A surface crowded with carboxylates is hard to bind, because each one that loses its water needs a polar partner in return. The site on this target, a barstar (barnase inhibitor) domain-containing protein from Pseudomonadota, posed that problem, with aspartates and a glutamate set among tyrosines and an arginine.

Target sequence: MLVIEKLRPSNGSTAAADAALPREAGPATPTDNLLQAVRPNIVQSIRAFRPQDLQATAVRQGYHFLYANLGHAQSKPEVLDAIARQFTFPPHFGKNFDALYDCMTDPIHKAGNQPGFVVVLEQIPAYGKFDPEAREQLLDIFRDAADYWAERKVPFRCFYSFL

Starting binder, a helical miniprotein of 91 residues: MSLEDLSEEEIKRLMKLFEEKLRELVEKLEELREKGIKVSDLFSVLARAKRIFQRAKMRGNYEAVEELVEALESGDFEKIREVIEKYKNIR

All structures and binding outcomes here were computational estimates, and none was measured. Each trial was compared with the parent sequence, the best design up to that point.

The first trial put leucine in place of both Glu19 and Arg33 on binder helix 1, and glycine in place of Ser40 on helix 2. Glu19 had formed a salt bridge with target Arg152, while the others had grazed target Met1 and, for Arg33, His92. Predicted affinity fell sharply, and no reliable pose emerged. The lost charge pair or a helix loosened by glycine could have been responsible.

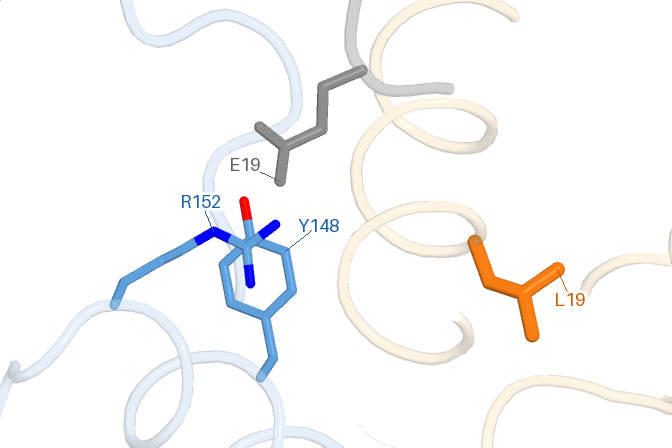
Leucine (orange) in place of Glu19 (gray), laid onto the parent's pose, with target Tyr148 and Arg152 (blue). Here and below, any dashes link polar atoms that lie close in one sampled model; the text follows the consensus of the predictions, so the two can differ.

Next came aspartate in place of Lys50, a helix 2 residue that had paired with target Asp102, hydrogen-bonded to Thr105 and rested against Tyr101 and Pro107. The swap was predicted to destabilize the complex severely. The binder could not be placed with confidence, probably because attraction to Asp102 had become repulsion.

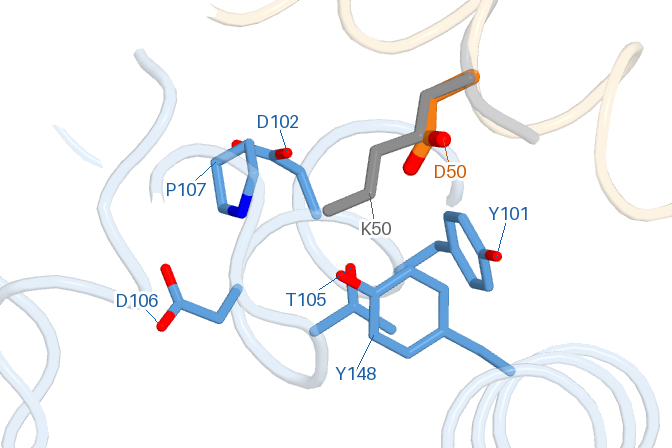
Aspartate in place of Lys50, laid onto the parent's pose, with target Tyr101, Asp102, Thr105 and Pro107.

The third trial put tyrosine in place of Gln54 on helix 2. The glutamine had touched target Tyr101, Asp147 and Tyr148 and hydrogen-bonded to Glu151. Predicted affinity rose, and the swap entered the parent sequence. Tyr54 lay against target Tyr148 and hydrogen-bonded to Arg152, suggesting that a ring with a polar tip suited this spot. Elsewhere, binder Arg33 settled against target His92, and binder Lys57 against target Glu151.

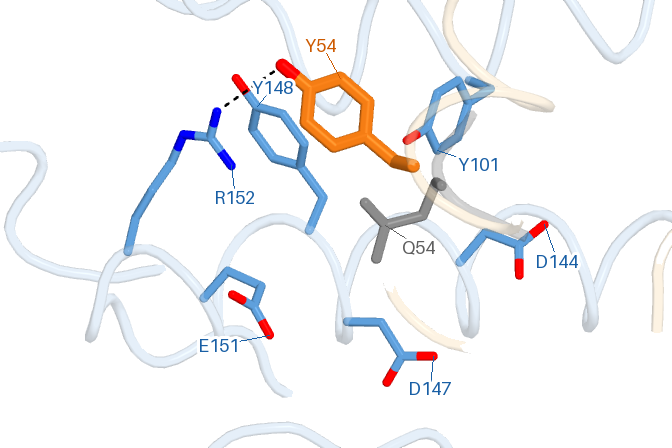
Tyrosine in place of Gln54, with target Tyr101, Asp147, Tyr148, Glu151 and Arg152.

The fourth trial combined glutamine in place of Met15, isoleucine in place of Ser44 and phenylalanine in place of Tyr54. Met15, on helix 1, had lacked a steady partner, Ser44 had hydrogen-bonded to target Asn96, and Tyr54 had engaged Tyr148 and Arg152. Predicted affinity fell. Phe54 met target Asp147 and Tyr148, Ile44 only brushed Asn96, and Gln15 skimmed Glu151 and Arg152. Binder Lys57 and Met58 also lost packing. The missing hydrogen bonds were a plausible cause, though no swap was isolated.

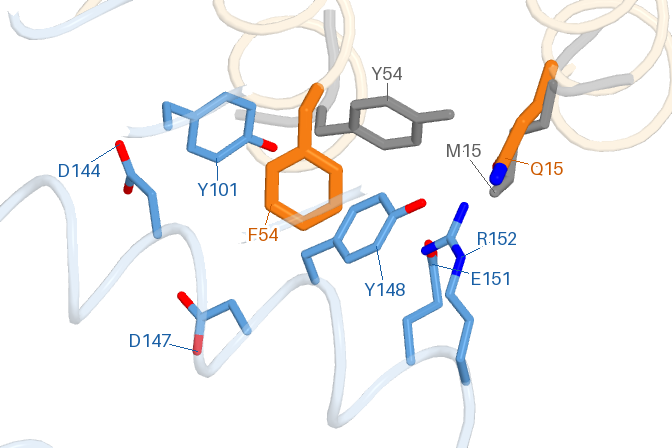
Phenylalanine in place of Tyr54 and glutamine in place of Met15, with target Asp147, Tyr148, Glu151 and Arg152.

Tryptophan in place of Arg51 was then tried with serine in place of Tyr54. From helix 2, Arg51 had bridged target Asp98 and Asp144 while lying on Tyr101 and Ile141, a turn away from Tyr54's contacts with Tyr148 and Arg152. The pair was predicted to destabilize the complex greatly, leaving no dependable pose. Tryptophan could not balance the aspartates, and serine was probably too short to stand in for the ring.

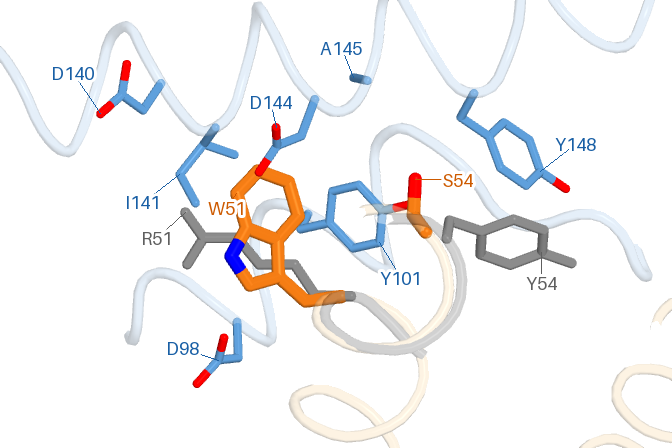
Tryptophan in place of Arg51 and serine in place of Tyr54, laid onto the parent's pose, with target Asp98, Tyr101, Asp144 and Tyr148.

The sixth trial brought histidine in place of Arg23, arginine in place of Val26 and phenylalanine in place of Tyr54. On helix 1, Arg23 had made no lasting contact and Val26 had grazed target Met1, while Tyr54 still held Tyr148 and Arg152. Predicted affinity fell. His23 stayed free, Arg26 paired with target Asp102, and binder Ala47 gained contact with that aspartate. Phe54 kept Tyr148 but lost the bond to Arg152, again implicating the hydroxyl without proving its role.

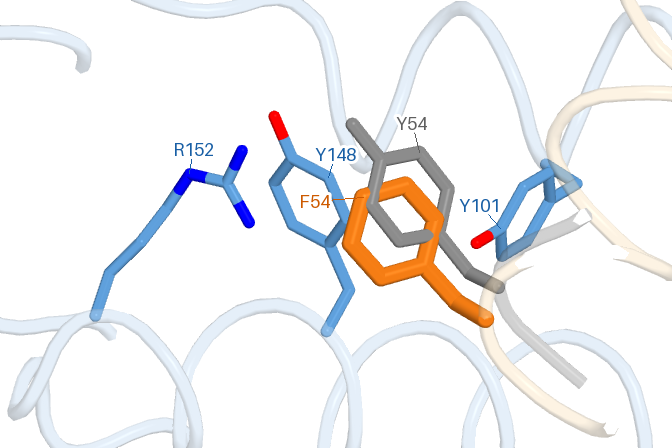
Phenylalanine in place of Tyr54, with target Tyr101, Tyr148 and Arg152.

The seventh trial put isoleucine in place of Leu17 and histidine in place of both Ala47 and Met58. Leu17, on helix 1, had no steady target partner; on helix 2, Ala47 had touched target Asp98 and Met58 had touched Asp147. The set was predicted to stabilize the complex and was carried forward. His47 spread across target Asp98, Ala99 and Asp102, His58 kept Asp147 and hydrogen-bonded to Glu151, and Ile17 remained unengaged. The polar rings plausibly suited the acidic surface, although the credit could not be divided.

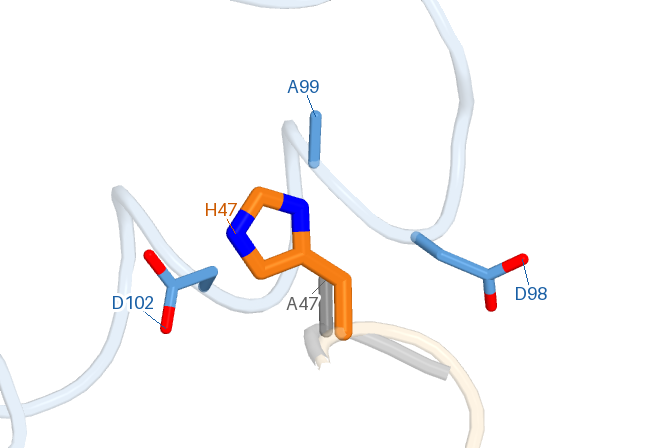
Histidine in place of Ala47, with target Asp98, Ala99 and Asp102.

Serine in place of Arg51 followed, at the position that had linked target Asp98 and Asp144 and covered Tyr101 and Ile141. Predicted affinity fell steeply, with no trustworthy pose. This lone swap suggested that arginine's charge, reach or both were needed between the aspartates.

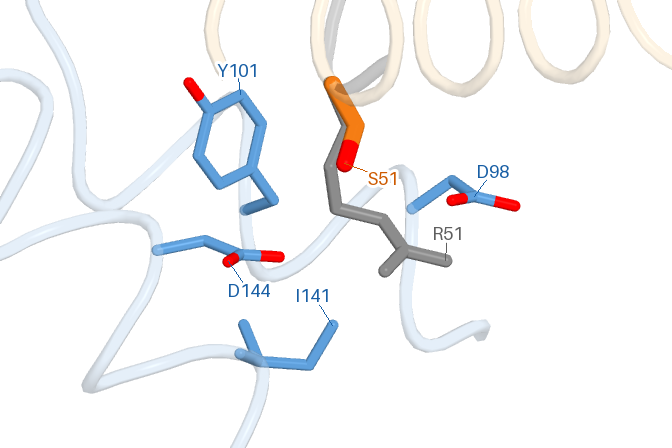
Serine in place of Arg51, laid onto the parent's pose, with target Asp98, Tyr101, Ile141 and Asp144.

The ninth trial put phenylalanine in place of Arg55, which had formed a salt bridge from helix 2 to target Asp144. It was predicted to destabilize the complex strongly, and the binder's placement became uncertain. A nonpolar ring presumably offered the carboxylate little in exchange for its lost partner.

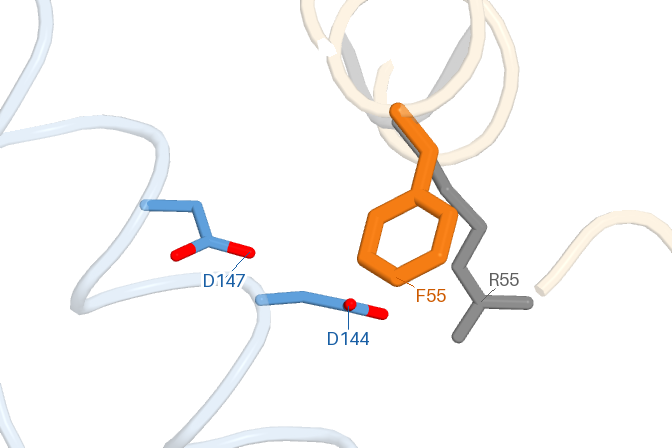
Phenylalanine in place of Arg55, laid onto the parent's pose, with target Asp144 and Asp147.

On helix 1, the tenth trial paired glutamate in place of Met15 with aspartate in place of Glu19. Met15 had just reached target Arg152, with which Glu19 had formed a salt bridge. Predicted affinity rose, and both swaps joined the parent sequence. Glu15 took over the bridge, while the shorter Asp19 had no steady contact. Position 15 may have offered a better approach to the arginine.

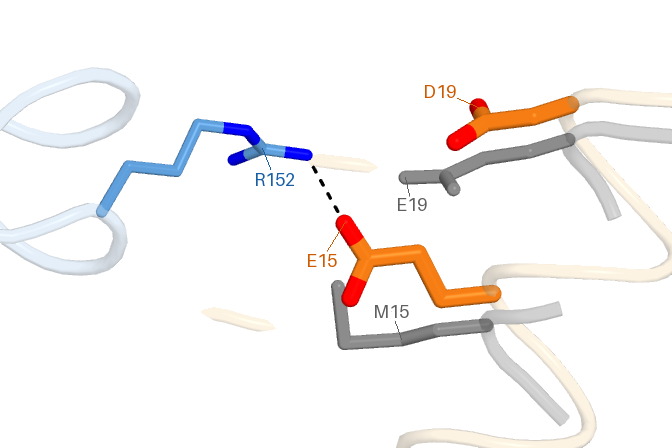
Glutamate in place of Met15 and aspartate in place of Glu19, with target Arg152.

Next was proline in place of Lys57, the helix 2 residue paired with target Glu151. This was predicted to destabilize the complex. Pro57 made no lasting contact, and binder Glu15 now sat near the like charge of Glu151. The lost bridge, that repulsion and proline's strain on a helix could all have contributed.

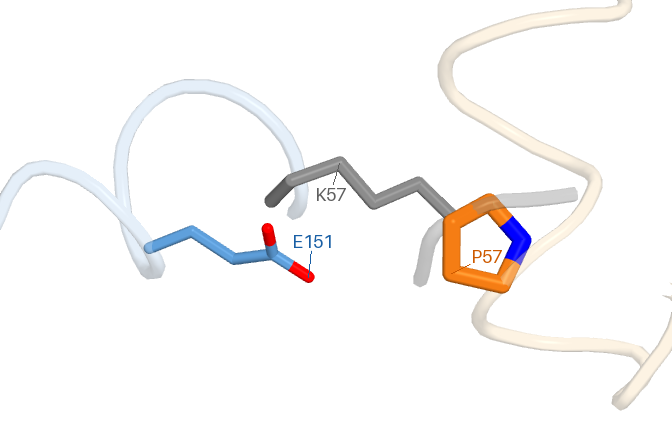
Proline in place of Lys57, with target Glu151.

The twelfth trial put lysine in place of Glu30, a helix 1 residue without a regular target partner. Predicted affinity was essentially unchanged, and the parent sequence stood. The lysine found no partner either, suggesting that positive charge added little unless it reached a carboxylate.

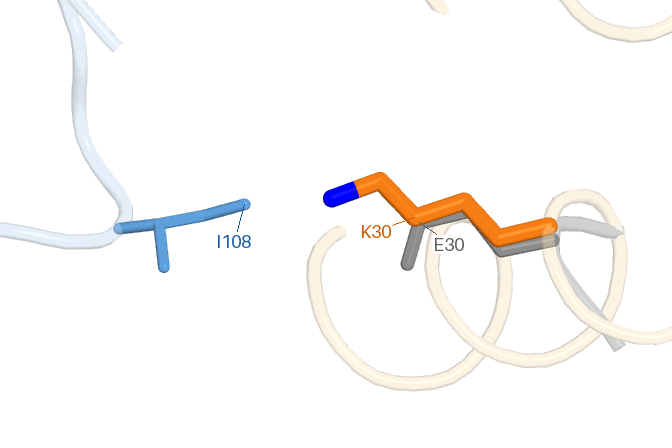
Lysine in place of Glu30, with target Ile108.

Arginine in place of Lys57 returned to the position that had bridged to target Glu151. Predicted affinity held about level, so lysine stayed. Arg57 kept the bridge, and binder Tyr54 gained packing against target Arg152. Either cation apparently served.

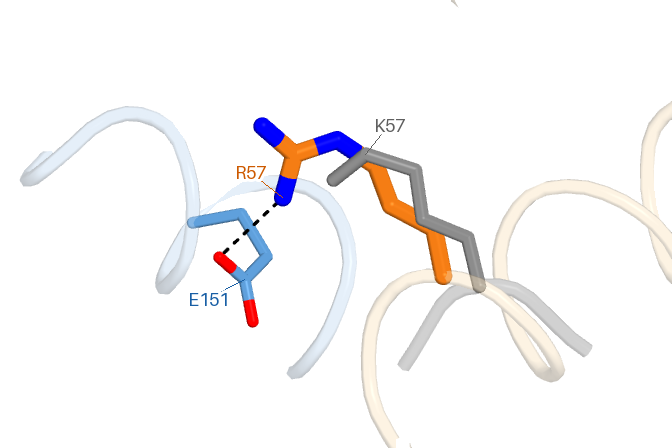
Arginine in place of Lys57, with target Glu151.

The fourteenth trial put valine in place of Glu66, on helix 3, where the glutamate had made no steady contact with the target. The swap was predicted to stabilize the complex and was kept. Val66 made none either, so the contacts did not explain the gain.

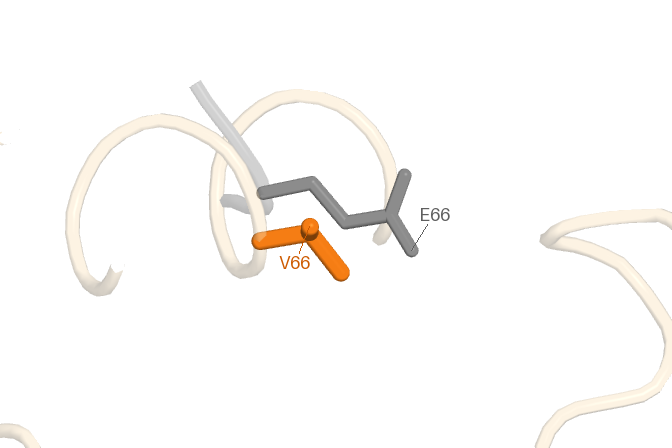
Valine in place of Glu66, with no target residue near enough to be drawn.

Then came arginine in place of Tyr54, whose ring had leaned on target Tyr148 and whose hydroxyl had bonded to Arg152. Predicted affinity fell heavily, and no convincing pose was found. Besides removing the ring, the swap probably set a positive charge against Arg152.

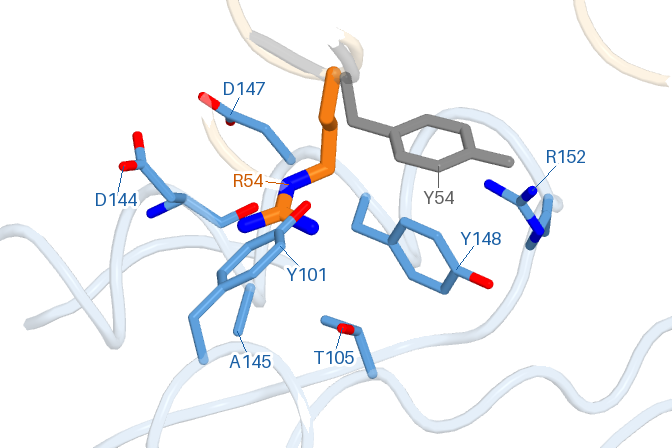
Arginine in place of Tyr54, laid onto the parent's pose, with target Tyr101, Asp144, Asp147, Tyr148 and Arg152.

The sixteenth trial combined valine in place of Tyr54 with asparagine in place of Arg91. Tyr54 had engaged target Tyr148 and Arg152, whereas Arg91, at the binder's tail, had no regular partner. The swaps were predicted to destabilize the complex markedly, leaving the pose in doubt. Valine, short and unable to hydrogen-bond through its side chain, seemed the likelier cause, though it was not tested alone.

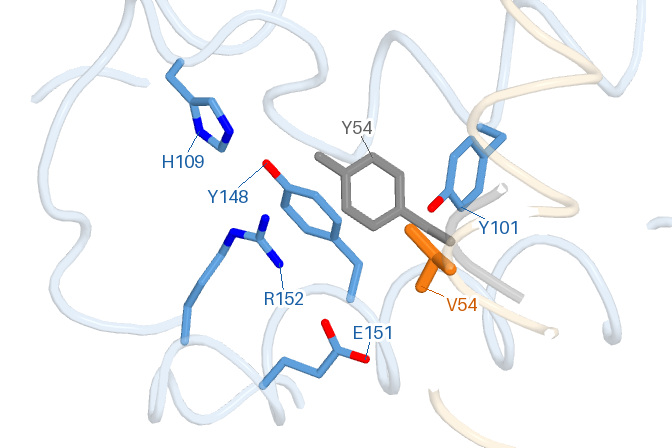
Valine in place of Tyr54, with target Tyr101, His109, Tyr148, Glu151 and Arg152.

The best design was the one from the fourteenth trial, with a confidently modelled interface and a predicted affinity far above that of the start. It carried Glu15, Ile17, Asp19, His47, Tyr54, His58 and Val66, and in its computed complex Asp19 rested against target His109.

Final sequence: MSLEDLSEEEIKRLEKIFDEKLRELVEKLEELREKGIKVSDLFSVLHRAKRIFYRAKHRGNYEAVVELVEALESGDFEKIREVIEKYKNIR

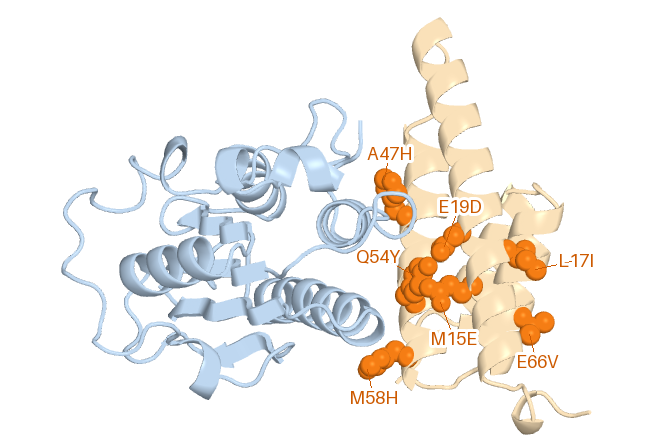
The whole final complex, with the target pale blue, the binder pale orange and the side chains that differ from the start as orange spheres.

The predictions favored a binder whose helix 2 met the target's carboxylates with long cations: Lys50 at Asp102, Arg51 between Asp98 and Asp144, Arg55 at Asp144, and lysine or arginine at position 57 for Glu151. Binder Arg48 also paired with Asp98 but was never varied. Target Arg152 called for different chemistry, namely a tyrosine at binder position 54, which also lay against Tyr148, and a glutamate from helix 1, at position 15 in the best design. Histidines at 47 and 58 were favored as part of a group, and valine at 66 for no evident reason. The changes to avoid were acidic, small or nonpolar replacements for the paired cations, proline at 57, and a small or positively charged side chain at 54, where even losing the hydroxyl appeared costly.